# Reading a Helical Binder on a Carrier Domain, Substitution by Substitution

The surface covered by this binder is a patch of helix and loop on a carrier domain-containing protein from Gammaproteobacteria. It mixes acidic side chains with greasy ones, so a partner must offer both positive charge and hydrophobic bulk. Carrier domains typically hold their cargo on an arm attached to a conserved serine.

Every structure and every outcome below was computed; none was measured in a laboratory.

Target sequence: MDSVDAVRDFIKSLLELKGESSDVSDTEPLLPAGLIDSMDVVQTVLFLEENFGVDFSVRPFTPDDFESIESISRLASLEQWRI

Starting binder sequence: PLSEEERKELREALEEAFENFREVHKELREELRKGGLSKEEREELIRDLKKAMRQILRAYAKLPEEDRKKYEDEFRELADQLLEFIEEVRRRSQ

The binder is a 94-residue minibinder whose second and third helices face the target. From helix 2, R47, K50 and R54 formed salt bridges with the target's acids: R47 with D55, K50 with E49 and D55, and R54 with E49 and E50. Nearby, I46 lay against S57, M53 against V42, L57 against Q43 and Y60 against M39. From helix 3, F75 also met M39, R76 paired with D37, and L83 sat among S38, V41, V42 and F61. Further along, I86 touched F61, while R90 lay on P60 and hydrogen-bonded to the backbone of F56 and R59.

In each round, substitutions were made in the parent sequence, the best design so far. A variant predicted to bind better became the new parent.

## Round 1: R54S, E65T and R68H

The R54S, E65T, R68H mutant looked, by prediction, like a large step backward, and the parent sequence stayed as it was. On helix 2, R54 had paired with the target's E49 and E50 and lain against L46; S54 kept only a slight contact with L46. On helix 3, E65 and R68 had each made marginal contact with L17, and their replacements made none that lasted. The unchanged R90 also lost its hydrogen bonds to the target. Losing a positive charge beside two acids probably hurt, though the three substitutions were not separated.

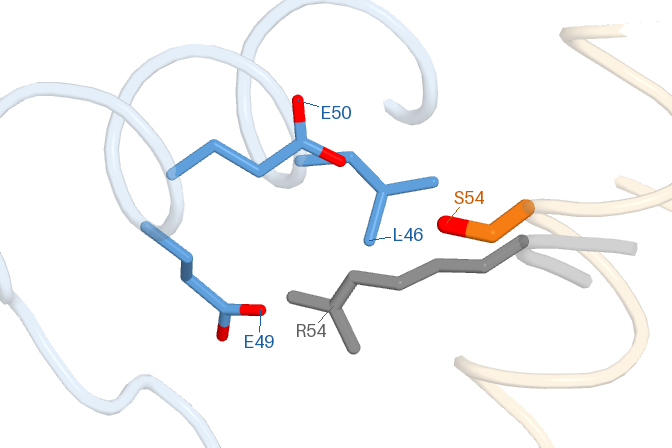
R54S in the binder (old side chain gray, new one orange), with target residues L46, E49 and E50 in blue. Each close-up shows one of several predicted models, with close polar atoms joined by dashes; the text follows the consensus of the predictions, so the two can differ.

## Round 2: M53P and R54G

Benchmarked against the parent sequence, the M53P, R54G variant was predicted to rank far lower for binding, and it was set aside. Both positions lie on helix 2, where M53 had rested on the target's V42 and R54 had bridged E49 and E50. No trustworthy placement of the variant emerged, so its new contacts cannot be described. A likely reason is that proline and glycine both suit a helix poorly, and the pair also removed a hydrophobic side chain and a charged one.

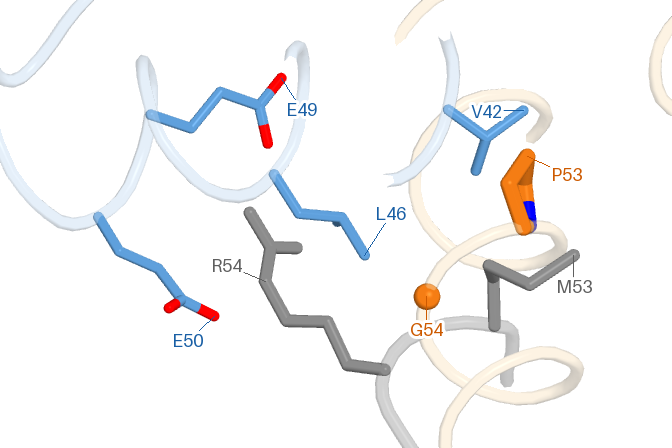
M53P and R54G in the binder, with target residues V42, L46, E49 and E50.

## Round 3: F75M and L83Q

The F75M, L83Q variant was predicted to bind the target much worse, so the parent sequence was kept. On helix 3, F75 had lain against the target's M39, and L83 had filled a largely hydrophobic site made by S38, V41, V42 and F61. The prediction did not settle on a dependable pose. Glutamine is polar where leucine is greasy, which may explain much of the loss, but F75M changed alongside it and could have contributed.

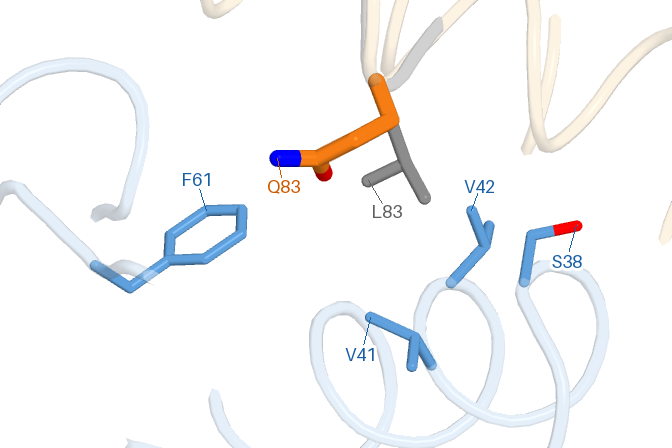
L83Q in the binder, laid onto the earlier design's pose, with target residues S38, V41, V42 and F61.

## Round 4: I46H, K50H and M53A

Introducing I46H, K50H and M53A gave a steep predicted decline in binding, and none of the three was carried forward. All sit on helix 2. I46 had packed against the target's S57, M53 against V42, and K50 had done the most: salt bridges with E49 and D55, and a hydrogen bond to S57. The variant's own pose was too uncertain to read. Histidine is mostly uncharged at neutral pH, so K50H probably weakened the pairing with those acids, though its share of the loss is unknown.

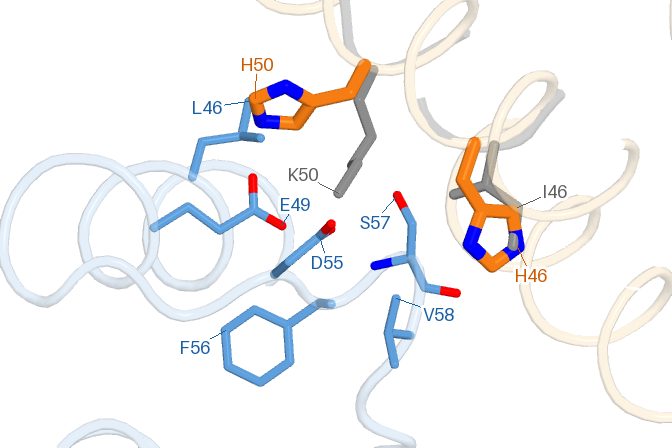
I46H and K50H in the binder, laid onto the earlier design's pose, with target residues L46, E49, D55, F56, S57 and V58.

## Round 5: Y60W, E65R and R90Y

The Y60W, E65R, R90Y mutant looked, by prediction, like an improvement, and all three substitutions entered the parent sequence. On helix 2, W60 kept the contact with the target's M39. On helix 3, R65 touched L17 only lightly, as E65 had. Y90 kept the hydrogen bonds to the backbone of F56 and R59 and the contact with P60, and added packing on R59. The unchanged A79 also gained contact with S38. An aromatic ring may suit the proline-containing loop better than arginine did, but the gain belongs to the set.

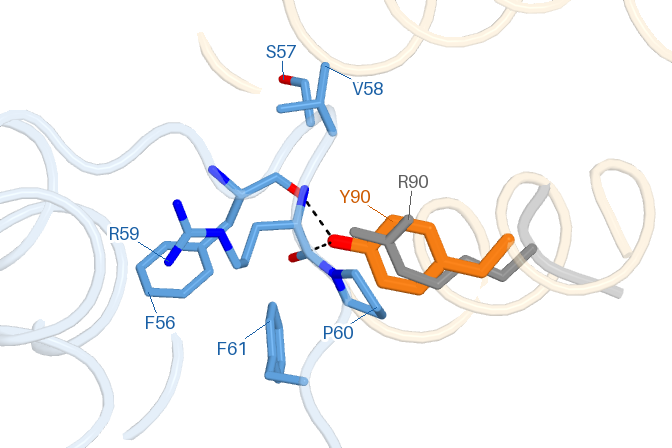
R90Y in the binder, with target residues F56, S57, V58, R59, P60 and F61.

## Round 6: K34A, L57V and A61Q

Benchmarked against the parent sequence, the K34A, L57V, A61Q variant was predicted to rank higher for binding, and it became the new parent. Position 34, on helix 1, had no steady contact with the target before or after. On helix 2, V57 held the same neighbors as L57, the target's Q43 and L46, while Q61 came lightly against Q43, which A61 had not reached. Elsewhere, E72 gained contact with M39 and F75 with Q43, while W60 lost M39. A polar side chain at 61 plausibly suits the polar Q43, but the contacts do not show which substitution mattered.

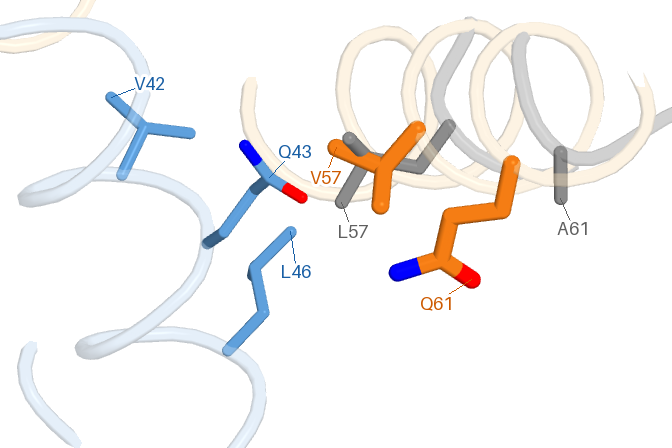
L57V and A61Q in the binder, with target residues V42, Q43 and L46.

## Round 7: F75M, R76M and L83Y

The F75M, R76M, L83Y variant was predicted to bind the target much worse, and the parent sequence was retained. All three positions are on helix 3. F75 had packed on the target's M39 and Q43, R76 had paired with D37 while touching M39, and L83 had sat among S38, V41, V42 and F61. The replacements' contacts are unknown because the modelled pose was unreliable. Methionine carries no charge to pair with D37, a probable cost, though the other two changes cannot be excluded.

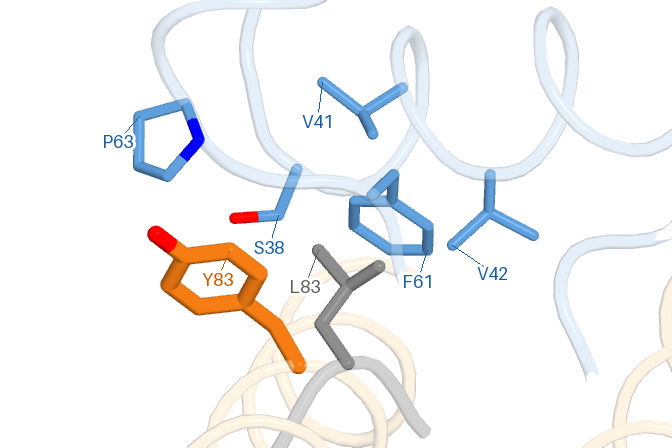
L83Y in the binder, with target residues S38, V41, V42, F61 and P63.

## Round 8: R58K, F75Y and Y90R

Introducing R58K, F75Y and Y90R produced a predicted decline in binding, and the parent sequence did not change. On helix 2, R58 had come only marginally near the target's E50, and K58 lost even that. On helix 3, Y75 kept M39 but gave up Q43, and R90 kept P60 but lost the hydrogen bonds that Y90 had made to the backbone of F56 and R59. The lost polar contacts at 90 may have contributed, but three positions changed together.

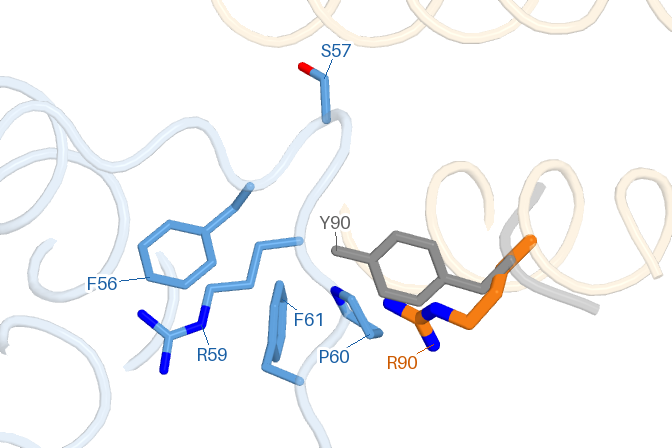
Y90R in the binder, with target residues F56, S57, R59, P60 and F61.

## Round 9: F18L and I86M

The F18L, I86M mutant looked, by prediction, like an improvement, and both substitutions joined the parent sequence. Position 18, on helix 1, made no steady contact with the target either way. On helix 3, I86 had packed on F61 alone, whereas M86 packed on both F56 and F61. Among unchanged residues, W60 regained M39, and R65 and R68 gained hydrogen bonds to the backbone of K18 and L17 respectively; Y90 lost its bond to R59. Methionine's longer hydrophobic chain probably suits the two phenylalanines, though F18L was not tested apart.

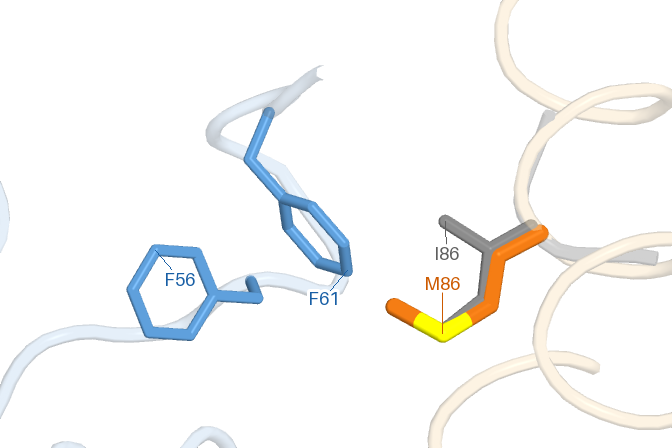
I86M in the binder, with target residues F56 and F61.

## Round 10: I46M, I56V and Y71N

Benchmarked against the parent sequence, the I46M, I56V, Y71N variant was predicted to rank about equally for binding, so the parent stayed in place. On helix 2, M46 packed on the target's S57 just as I46 had. Positions 56, on helix 2, and 71, on helix 3, made no steady contact before or after. Y90 gained packing on F61, while E72 came close to the like-charged D37. One hydrophobic side chain replacing another at 46 fits the small effect.

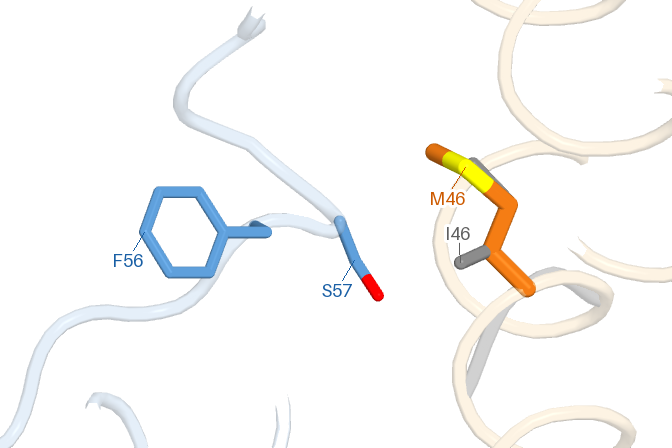
I46M in the binder, with target residues F56 and S57.

## Round 11: Q61W, E72N and F75L

The Q61W, E72N, F75L variant was predicted to bind the target worse, and it was not adopted. On helix 2, W61 kept the hydrogen bond to the target's Q43 and added packing on L17. On helix 3, N72 lost the contact with M39 that E72 had made, and L75 held M39 but not Q43. Beyond the substitutions, V57 let go of Q43, and R65 and R68 lost their backbone hydrogen bonds, while A79 gained M39. Leucine is smaller than phenylalanine and lacks its ring, which may explain the reduced contact at 75; the overall loss is shared.

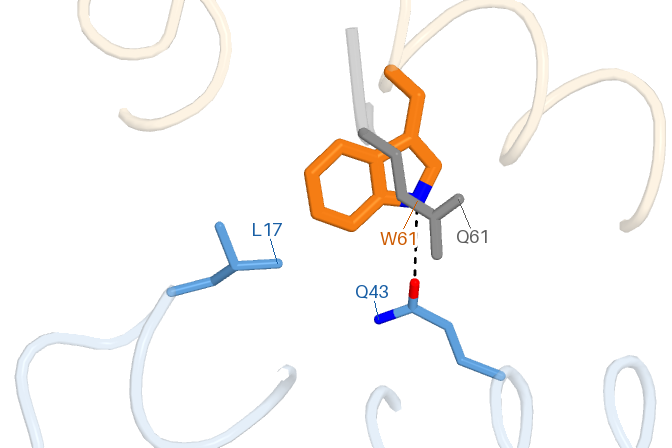
Q61W in the binder, with target residues L17 and Q43.

## Round 12: R68I and A79E

Introducing R68I and A79E caused a steep predicted decline in binding, and the parent sequence was kept. Both lie on helix 3. R68 had packed on the target's L17 and hydrogen-bonded to its backbone, while A79 had fitted against S38 and V42. The variant gave no pose firm enough to interpret. Glutamate is larger than alanine and charged, so it was probably a poor fit at 79, but the loss of R68 may also have counted.

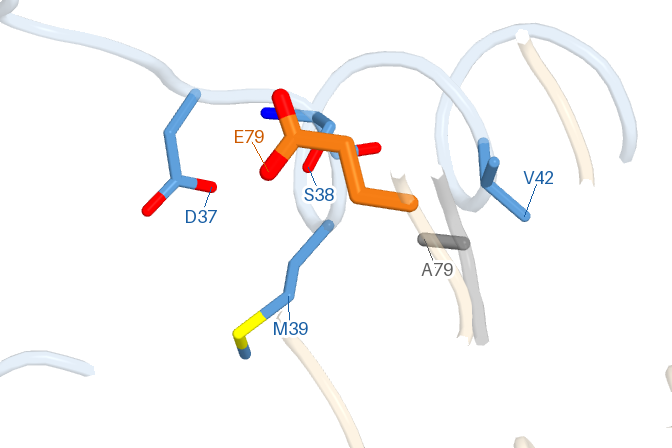
A79E in the binder, laid onto the earlier design's pose, with target residues D37, S38, M39 and V42.

## Round 13: L18F, R29L and R65K

The L18F, R29L, R65K mutant looked, by prediction, like a wash, and the parent sequence carried on unchanged. Positions 18 and 29, on helix 1, had no steady contact with the target in either version. On helix 3, R65 had hydrogen-bonded to the backbone of K18; K65 made only faint contact with E16 and L17. Q61 and R68 also lost their hydrogen bonds. K65 kept the positive charge, which may have helped, but the contacts do not explain why so many losses cost so little.

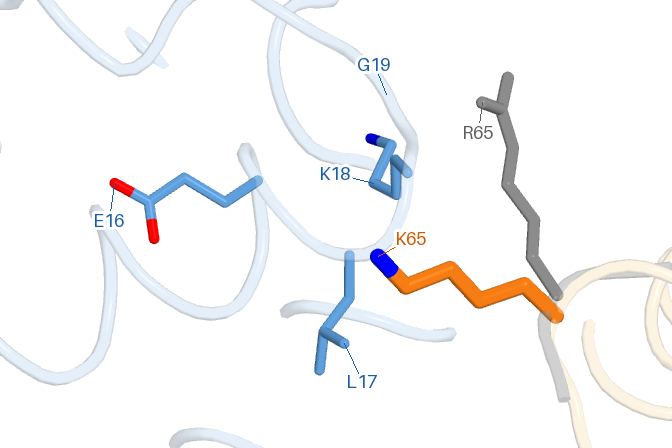
R65K in the binder, with target residues E16, L17, K18 and G19.

## Round 14: I46M and E84D

Benchmarked against the parent sequence, the I46M, E84D variant was predicted to rank far lower for binding, and it was discarded. On helix 2, M46 still packed on the target's S57. On helix 3, position 84 had no steady contact before or after. Away from the substitutions, E43 lost S57 and Y90 lost its hydrogen bond to F56, while A79 gained M39. These modest shifts do not account for so large a drop. I46M had also appeared in the round 10 set without a clear penalty, so its effect here remains unresolved.

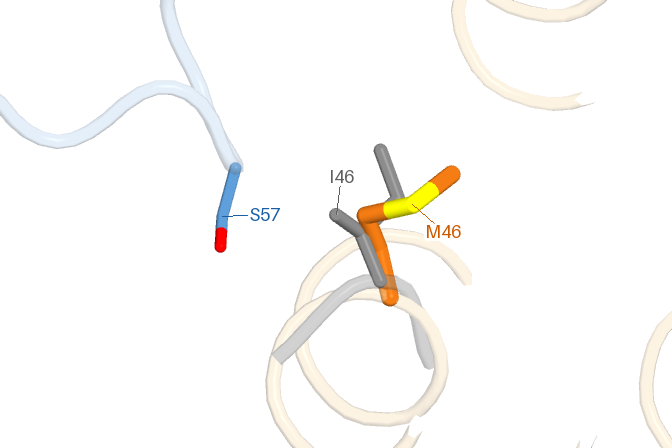
I46M in the binder, with target residue S57.

## Round 15: S38T and E43Q

The S38T, E43Q variant was predicted to bind the target about the same, and the parent sequence remained. The binder's own S38, in a loop, made no steady contact with the target, and neither did T38. On helix 2, Q43 of the binder packed on the target's S57 and V58 exactly as E43 had. R58 lost a salt bridge with E50. Since neither contact of E43 was with a charged residue, giving up its charge probably mattered little.

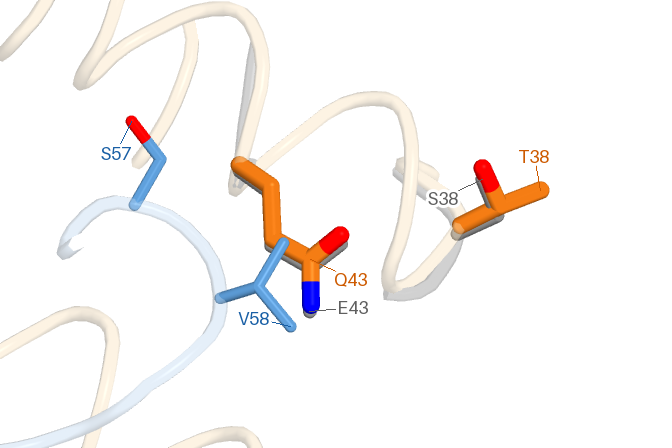
S38T and E43Q in the binder, with target residues S57 and V58.

## Round 16: E12K and E43Q

Introducing E12K and E43Q brought no clear shift in predicted binding, and the parent sequence was left alone. Position 12, on helix 1, had no steady contact with the target, even after its charge was reversed. On helix 2, the binder's Q43 again kept the packing on S57 and V58. The similar size of glutamate and glutamine probably explains why that contact survived.

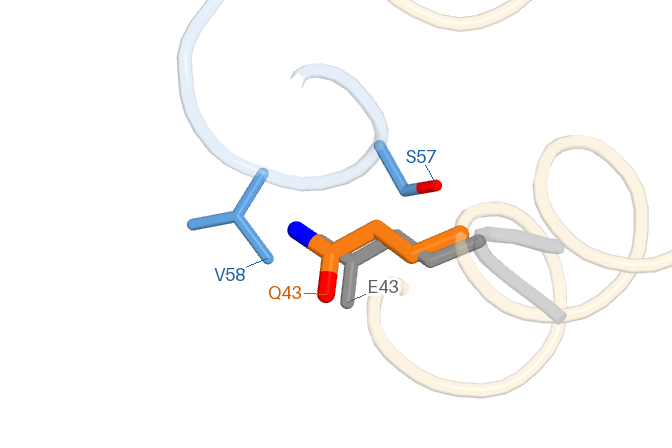
E43Q in the binder, with target residues S57 and V58.

## Round 17: Q61L and L83Y

The Q61L, L83Y mutant looked, by prediction, like a large step backward, and the parent sequence stood. On helix 2, Q61 had hydrogen-bonded to the target's Q43; L61 only grazed L17 and Q43. On helix 3, Y83 held F61 but lost S38, V41 and V42, all of which L83 had touched. F75 also let go of Q43. Tyrosine is bulkier and more polar than leucine, a likely reason for the lost packing at 83, though Q61L may have added to the damage.

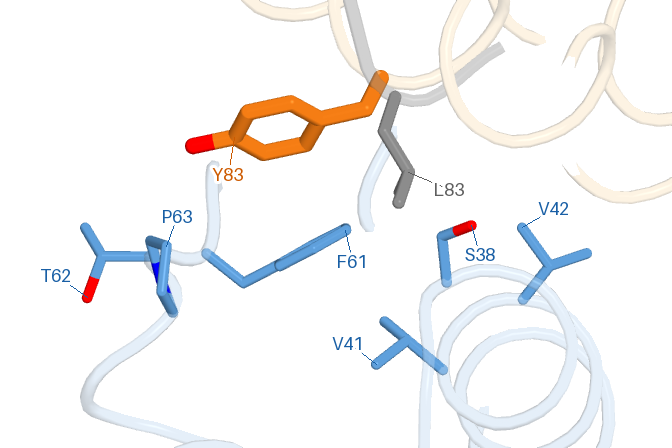
L83Y in the binder, with target residues S38, V41, V42, F61, T62 and P63.

## Round 18: M53F, R68Y and F75W

Benchmarked against the parent sequence, the M53F, R68Y, F75W variant was predicted to rank far lower for binding, and it was rejected. On helix 2, F53 still packed on the target's V42, and on helix 3, W75 still packed on M39 and Q43. Y68, however, lost both the packing on L17 and the hydrogen bond to its backbone. V57, R58 and Q61 lost contacts too. Both larger aromatics kept their neighbors, so the contacts do not fully explain the size of the drop.

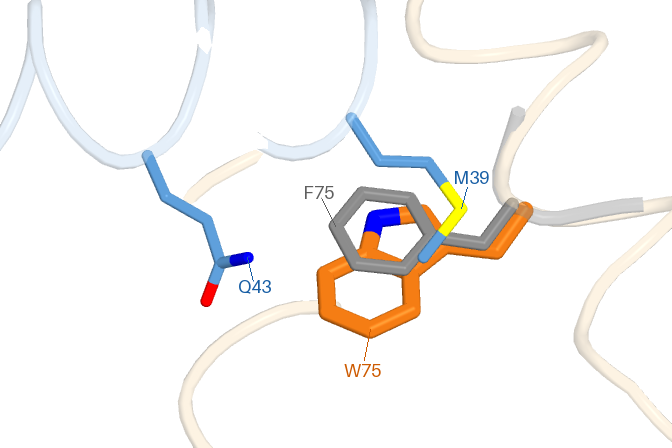
F75W in the binder, with target residues M39 and Q43.

## The best design

The best design overall was the parent sequence established in round 9. It carried Y60W, E65R, R90Y, K34A, L57V, A61Q, F18L and I86M, and was predicted to bind far better than the starting design.

Final binder sequence: PLSEEERKELREALEEALENFREVHKELREELRAGGLSKEEREELIRDLKKAMRQIVRAWQKLPREDRKKYEDEFRELADQLLEFMEEVYRRSQ

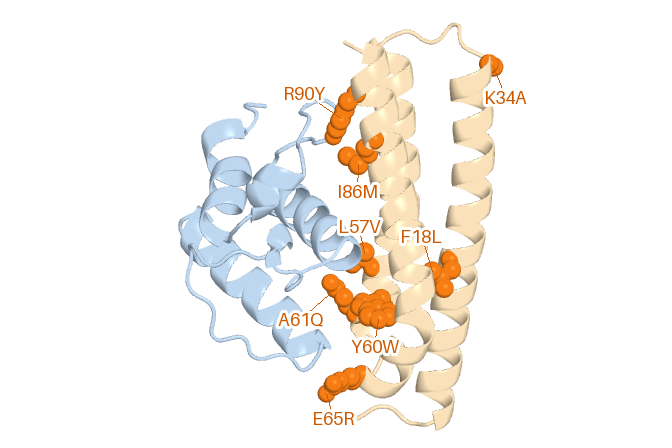
The whole final complex, with the target in pale blue, the binder in pale orange, and side chains that differ from the start as orange spheres.

## What this target wants from a binder

The predictions favored positive charge facing the target's acids. In the final model, R47 met D55, K50 met E49 and D55, R54 met E49 and E50, R58 met E50, and R76 met D37. Sets that removed the charge at 50, 54 or 76 all fared far worse, though never in isolation.

They also favored a compact hydrophobic side chain at 83, among S38, V41, V42 and F61. Glutamine and tyrosine there both came with large losses, always in company. Phenylalanine at 75 is the safest choice: methionine, tyrosine, leucine and tryptophan all appeared in weaker sets. Methionine at 53 deserves similar caution, since proline, alanine and phenylalanine each accompanied a large drop. At 86, methionine reached both F56 and F61, and at 90, tyrosine suited the loop around P60 better than arginine in two separate comparisons, each with other changes present.

Position 79, against S38 and V42, appears to want something small, and a bulky acid is best avoided there. Arginine at 68 and glutamine at 61 are worth keeping, with less certainty about why. Position 43 tolerated the loss of its charge twice, and the helix 1 positions tested made no steady contact, so the predictions offer little reason to look there for new contacts.